Q: The target is the antitoxin HicB from Actinomycetes: MTTINVTASRWSGGWELEISPTDHTQVRHLSNARQQVIDYLDTMYDDVDHTGWTINIIPDIGELAESLTQARAATEAAAKAQEQAAAQTRATVRSLLDAGYTQADTAALMGVSRARISQLAKA

The starting minibinder is: SSAEEFLRARLEEMTPMLEAYGDERLWAIRDEAFRLLQSGDPANNARIRELYVEFMAEARRLRRAAQ

Folding the sequences together gives this model.
């Protein structure tokens, strides 16, 4: 498994991508950077299979890098917390129904509509 | 796709950099690379790759000098 780190530097026409001291390419939009690196490598090193390589694009944004990292970490943590809460909710509803509580009483216990309990029970 | 198609795609990407800060040297590199590509001879592919590397290195130096 090959992993490479590619530095992306902003310029007026887009982003310069440094793959190594001797391998550079560029994109207009950062979202295309990973595919551009693969296309570059397939062009320049056609005797190597680059399928399955992990390409990490690291934008060089100076002092904003720490702020970006913190914002992305916070967003990721919130998404995981939401997923965990949703999983806990489904499991608790299932347990209450298995214990014999009605959907109406389960809805009251969970603080949600009976229609919501019916949706969660289908899972 | 073929090596020729991949090389052509790389060379066509030079245009925005040439328009932004192309000088006599960058245009010369671009012209030679396309001449070799248009020959259709796979023996030239290694040289075309070298010219692309030289182009990107020179474009990077010019970009940094313009800051």
């Amino acid at each position: 498994m090959t992993t490479i780190n590619v530095t992306a530097s902003r310029w007026s026409g887009g982003w310069e991508l440094e793959i190594s001291p001797t391998d550079h390419t560029q994109v207009r939009h950062l979202s295309n950077a990973r595919q551009q690196v693969i296309d570059y490598l397939d062009t320049m090193y056609d005797d190597v299979d680059h399928t399955g390589w992990t390409i990490n694009i690291i934008p060089d944004i100076g002092e904003l890098a720490e702020s970006l990292t913190q914002a992305r970490a916070a967003t990721e943590a919130a998404a995981k917390a939401q997923e965990q809460a949703a999983a806990q909710t489904r499991a608790t509803v299932r347990s209450l129904l298995d214990a014999g509580y009605t959907q109406a009483d389960t809805a009251a216990l969970m603080g949600v509509s009976r229609a919501r309990i019916s949706q969660l029970a289908k899972a | 796709s073929s090596a020729e198609e991949f090389l052509r795609a790389r060379l066509e990407e030079m245009t925005p950099m040439l328009e932004a800060y192309g000088d006599e040297r960058l245009w010369a590199i671009r012209d030679e690379a396309f001449r070799l590509l248009q020959s259709g001879d796979p023996a030239n592919n290694a040289r075309i790759r070298e010219l692309y590397v030289e182009f990107m290195a020179e474009a990077r130096r010019l970009r940094r000098a313009a800051q």

A: All structures and binding outcomes here are computed, with no measured affinities behind them.

Q: What does the binder mutation Glu13→Arg do?

A: In helix 1, Glu13 hydrogen-bonds to target Gln36 and, through a backbone contact, Gln26. Predicted affinity falls sharply, and no reliable bound structure emerges. A long, positive side chain probably suits this polar spot poorly.

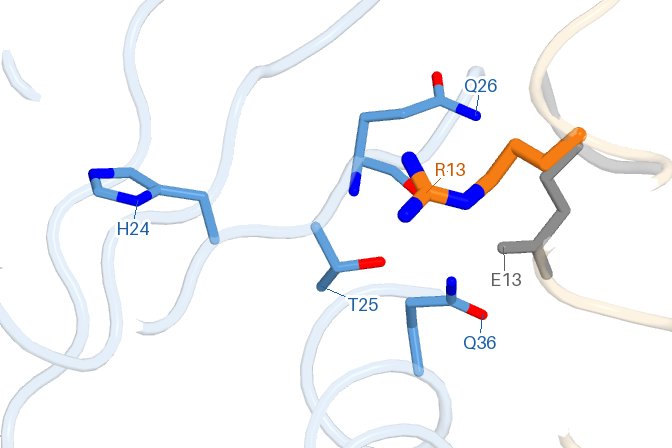
Glu13→Arg overlaid on the parent's pose near target Gln26 and Gln36, with the old side chain gray, the new orange and target residues blue. Each close-up shows one of several predicted models, with close polar atoms joined by dashes; the discussion ignores those that don't recur across predictions.

Q: What about Ala20→Val/Arg49→Trp?

A: Ala20 touches target Trp11. Arg49, in helix 3, salt-bridges to target Asp46, hydrogen-bonds to the Thr43 backbone and lies against Met44. This variant is expected to be a much weaker binder, and its placement is uncertain. Tryptophan cannot form that salt bridge, though either mutation could be responsible.

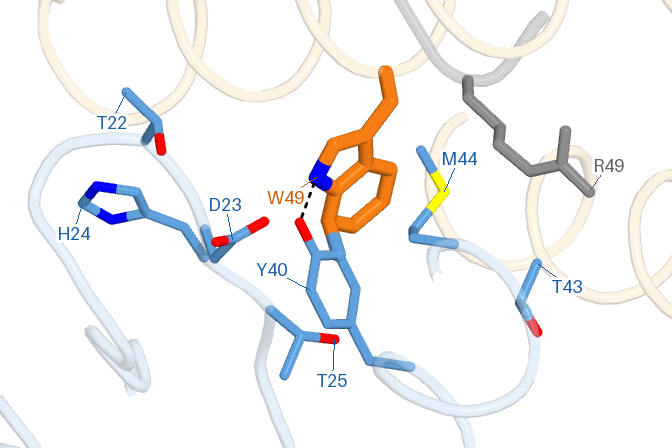
Arg49→Trp near target Tyr40, Thr43 and Met44.

Q: And Met17→Tyr/Asn45→Tyr/Arg63→Glu?

A: Met17 rests on target Trp11 and Gln26, Asn45 has no stable contact, and Arg63 touches target Trp11 and pairs with Glu16. Predicted affinity decreases greatly, leaving no trustworthy pose. Repulsion between Glu63 and target Glu16 is one possible cause.

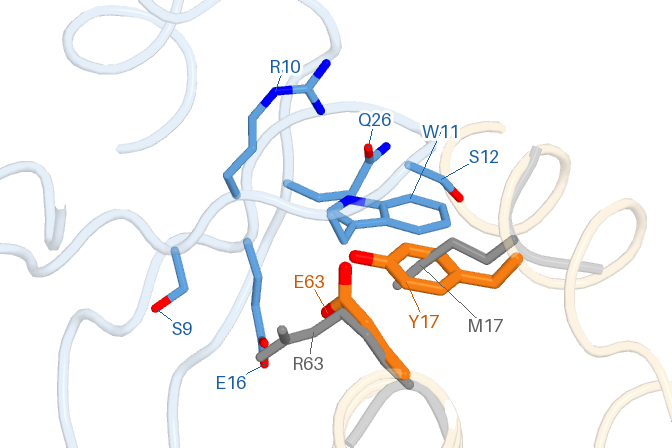
Arg63→Glu and Met17→Tyr overlaid on the parent's pose near target Trp11, Glu16 and Gln26.

Q: How does Phe6→Arg/Glu13→Asp/Ala20→Ile fare?

A: Phe6 lies against target Asp42 and Thr43, Glu13 bonds to Gln26 and Gln36, and Ala20 meets Trp11. Predicted affinity rises sharply, making this the parent. Those contacts persist, and Arg6 adds a hydrogen bond to the target's Asp42 backbone. Positive charge may suit that acidic patch, and isoleucine may cover Trp11 better, but their contributions cannot be separated.

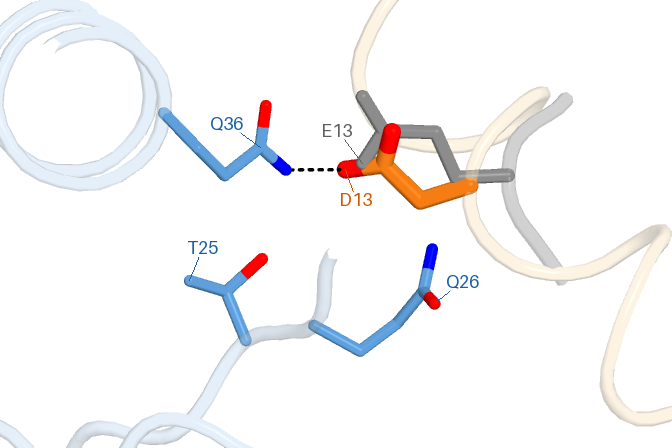
Glu13→Asp beside target Thr25, Gln26 and Gln36.

Q: What happens with Arg10→Ile/Tyr52→Thr?

A: Binder Arg10 runs along target Asp39, Tyr40 and Thr43, hydrogen-bonding to the threonine. Tyr52 contacts target Tyr40 and bonds to Thr25. A far weaker binder is expected, with no dependable pose. Both replacements are probably too short to preserve these interactions.

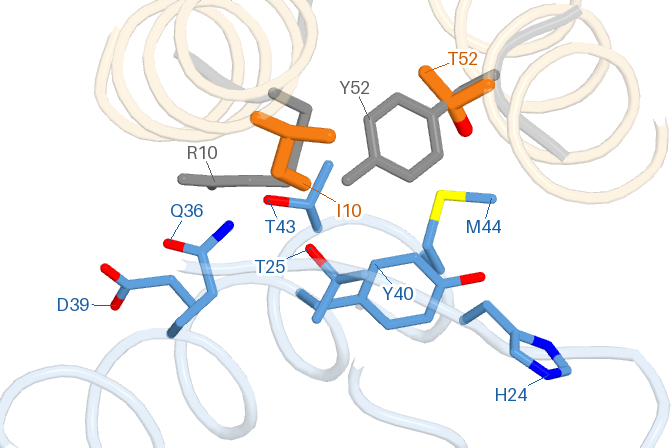
Arg10→Ile and Tyr52→Thr near target Thr25, Tyr40 and Thr43.

Q: What does Arg6→Glu do?

A: Arg6 touches target Asp42 and Thr43 and bonds to the Asp42 backbone. Predicted affinity falls steeply, and the binder cannot be placed reliably. Since neutral phenylalanine is tolerated here, repulsion from target Asp42 and nearby Asp46 is a likely cause.

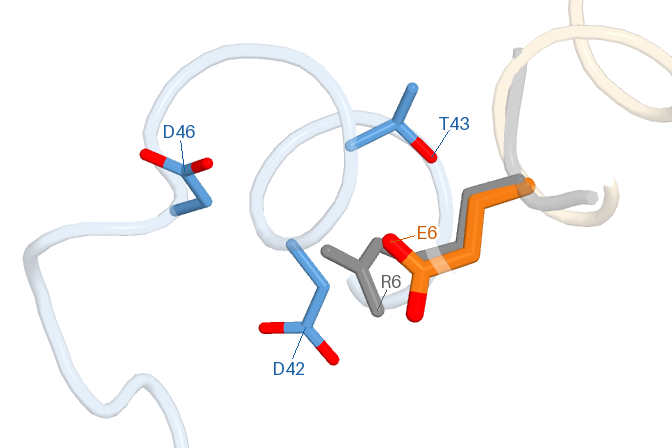
Arg6→Glu near target Asp42, Thr43 and Asp46.

Q: What about Met17→Tyr alone?

A: Met17 sits against target Trp11 and Gln26. Predicted affinity increases, and Tyr17 is carried forward. It keeps both neighbors, although the backbone hydrogen bond between binder Asp13 and target Gln26 disappears. An aromatic ring may fit against tryptophan better than flexible methionine does. This suggests that the earlier combination containing Tyr17 suffers from its other mutations.

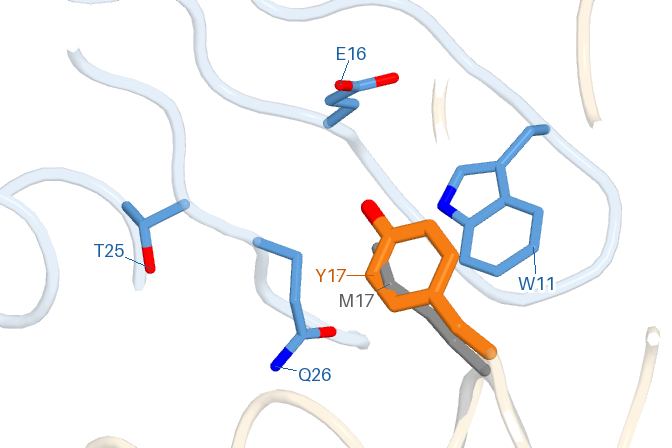
Met17→Tyr beside target Trp11, Glu16 and Gln26.

Q: And Arg10→Glu/Arg49→Glu/Val53→Phe?

A: In this parent, Arg10 bonds to target Gln36 and Thr43 while lying along Asp39 and Tyr40. Arg49 pairs with target Asp46, and Val53 only grazes Thr22, Tyr40 and Met44. Predicted affinity decreases drastically, with no credible bound model. The glutamates probably repel the target's aspartates, and phenylalanine may crowd the interface.

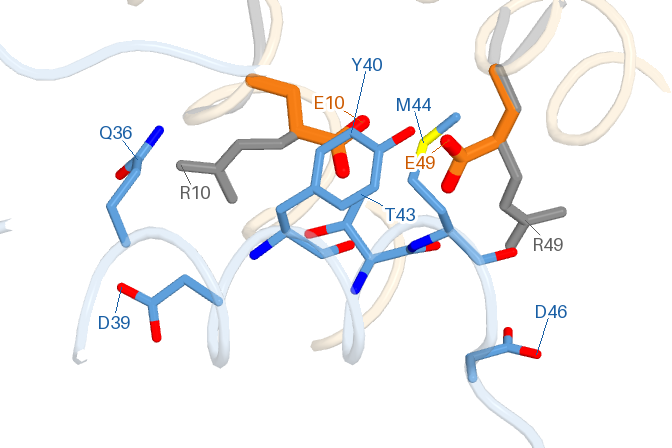
Arg10→Glu and Arg49→Glu overlaid on the parent's pose near target Asp39, Thr43 and Asp46.

Q: How does Arg10→Asn/Asp13→Ala turn out?

A: Both original residues hydrogen-bond to target Gln36, with Arg10 also bonding to Thr43 and Asp13 to Thr25. The result is expected to be a much weaker binder. Asn10 keeps the hydrogen bonds but no longer covers target Asp39 and Tyr40, while Ala13 merely brushes Thr25 and Gln26. Those losses apparently outweigh gains elsewhere, including a salt bridge from binder Glu19 to target Arg28.

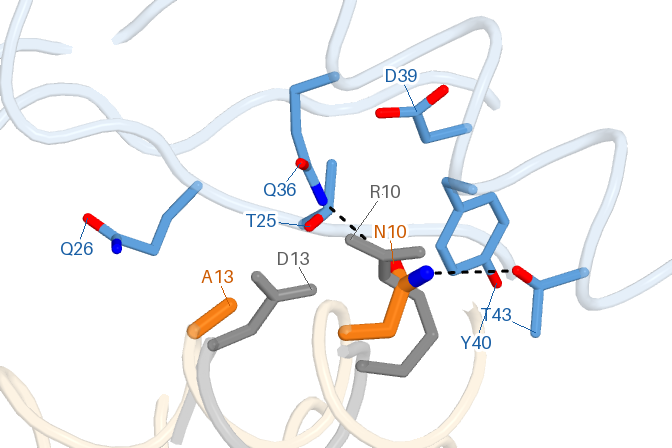
Arg10→Asn and Asp13→Ala near target Thr25, Gln36 and Thr43.

Q: What does Arg10→Met do by itself?

A: Arg10 both lies along the target helix and bonds to its Gln36 and Thr43. Predicted affinity falls a long way. Methionine rests on target Tyr40, Thr43 and Met44 but loses the hydrogen bonds and the Asp39 contact. The site seems to need arginine's charged, hydrogen-bonding tip as well as its length.

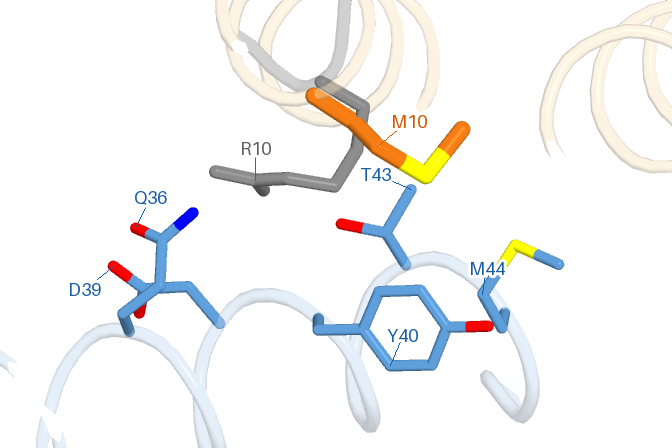
Arg10→Met near target Tyr40, Thr43 and Met44.

Q: What about Met56→Leu?

A: Met56, in helix 3, leans on target His24. Predicted affinity decreases sharply. Leucine keeps that contact and adds a backbone hydrogen bond with His24, but binder Asp13 and Tyr52 both lose their bonds to target Thr25. The branched side chain may shift how the helices sit against this strand.

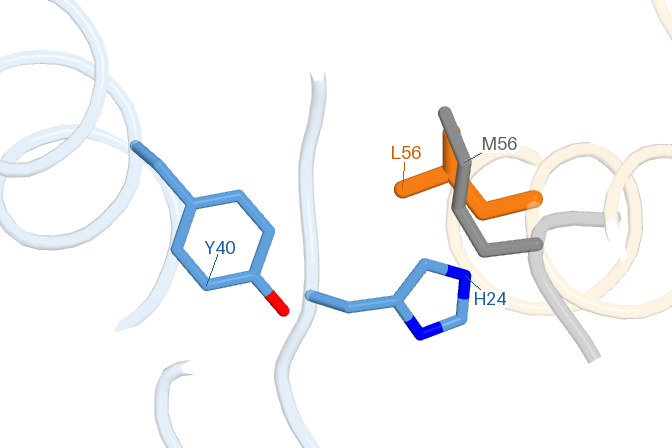
Met56→Leu near target His24 and Tyr40.

Q: And Asp13→Glu/Arg63→Thr?

A: Asp13 bonds to target Thr25 and Gln36, while Arg63 touches Trp11 and salt-bridges to Glu16. A far weaker binder is predicted. Glu13 keeps both bonds and Thr63 still touches Trp11, but its salt bridge is gone, and binder Arg60 pairs with target Glu16 instead. Losing Arg63 may be costly, though the longer acid could also contribute.

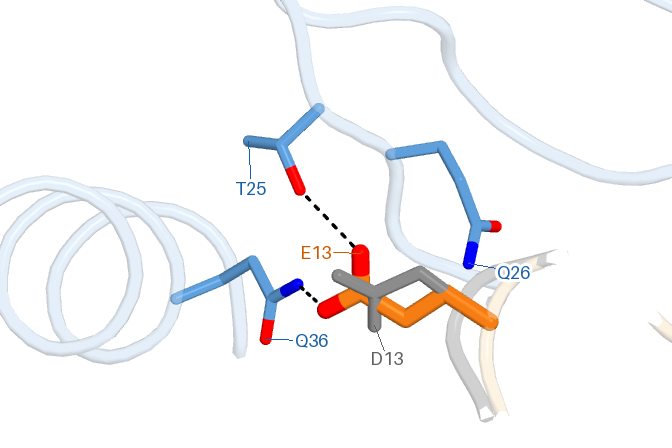
Asp13→Glu beside target Thr25, Gln26 and Gln36.

Q: What happens with Arg10→Gln/Asp13→Asn/Arg49→Asn?

A: Arg10 bonds to target Gln36 and Thr43, Asp13 to Thr25 and Gln36, and Arg49 to Asp46 and the Thr43 backbone. Predicted affinity falls heavily, and the binding geometry is unresolved. Neutral amides can hydrogen-bond, but probably lack the charge or reach these positions need.

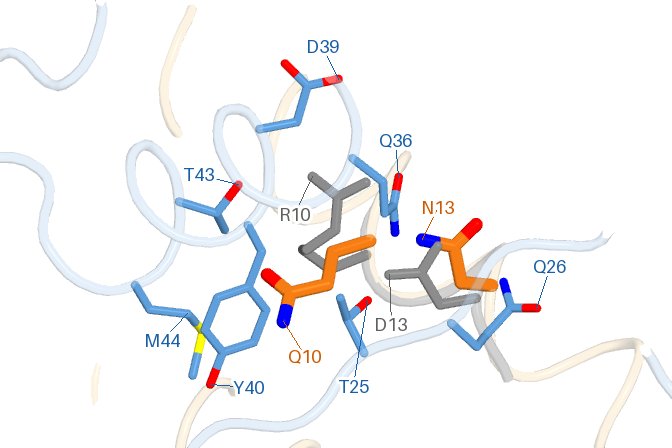
Arg10→Gln and Asp13→Asn overlaid on the parent's pose near target Thr25, Gln36 and Thr43.

Q: How about Arg10→Lys/Asp13→Glu/Ile20→Glu?

A: Arg10 and Asp13 make their bonds around target Gln36, and Ile20 covers target Trp11 and Ser12. This is expected to be a much weaker binder. Lys10 touches target Tyr40 and Thr43 without hydrogen-bonding, and Glu20 bonds to Ser12 but leaves Trp11. Glu13 keeps its bonds and adds a backbone one with Gln26, while binder Tyr52 loses its bond to Thr25. Positive charge alone may not replace arginine, and uncovering Trp11 could also hurt.

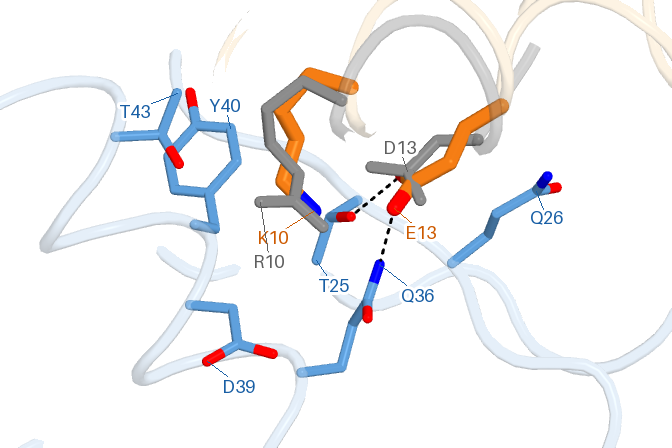
Arg10→Lys and Asp13→Glu near target Thr25, Gln36 and Tyr40.

Q: And Arg6→Tyr/Arg49→Glu/Arg60→Ile?

A: Arg6 meets target Asp42 and Thr43, Arg49 pairs with Asp46, and Arg60 touches Glu16 and bonds to His24. Predicted affinity decreases greatly, with no convincing pose. Stripping positive charge from beside these acidic patches is a plausible cause, though no single mutation can be blamed.

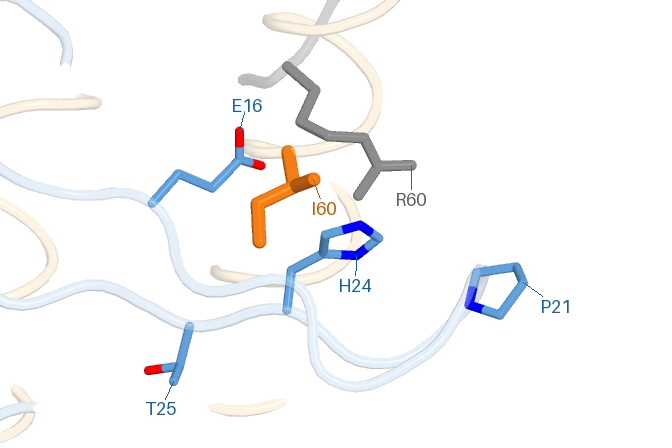
Arg60→Ile near target Glu16 and His24.

Q: What does Tyr21→Phe/Ala57→Arg do?

A: Tyr21 rests on target Trp11, while Ala57 has no consistent target contact. Predicted affinity rises, and both mutations are kept. Phe21 stays on Trp11, and Arg57 makes no lasting contact. Target Glu16 gains a hydrogen bond from binder Tyr17 and closer packing from Arg63. The mutated residues' own contacts do not explain the gain.

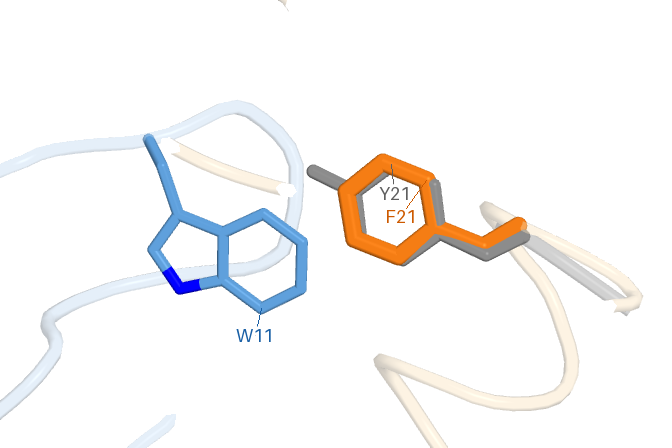
Tyr21→Phe beside target Trp11.

Q: Which design is best overall?

A: The one carrying Phe6→Arg/Glu13→Asp/Met17→Tyr/Ala20→Ile/Tyr21→Phe/Ala57→Arg. Its interface is modelled with confidence, and it is expected to be a much stronger binder than the starting design.

Its sequence is: SSAEERLRARLEDMTPYLEIFGDERLWAIRDEAFRLLQSGDPANNARIRELYVEFMREARRLRRAAQ

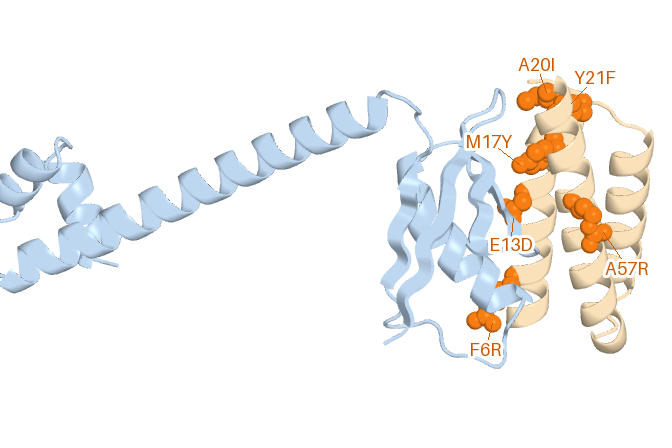
The final complex, with the target pale blue, the binder pale orange and side chains that differ from the start as orange spheres.

Q: What does this target want from a binder?

A: The predictions favor arginines facing its acidic surface: binder Arg6 by target Asp42, Arg10 along Asp39, Tyr40 and Thr43, Arg49 by Asp46, and Arg60 and Arg63 near Glu18 and Glu16. Around target Trp11, they favor aromatic or hydrophobic side chains, namely binder Tyr17, Ile20 and Phe21. Between these patches, binder Asp13 and Tyr52 supply hydrogen bonds to target Thr25, with flexible Met56 against His24.

They disfavor acids facing the target's acids, arginine at binder position 13, leucine at 56, and every tested replacement for binder Arg10. Support is most direct at binder positions 6, 10, 13, 17 and 56, where single mutations are tested; the rest is inferred from combinations and modelled contacts.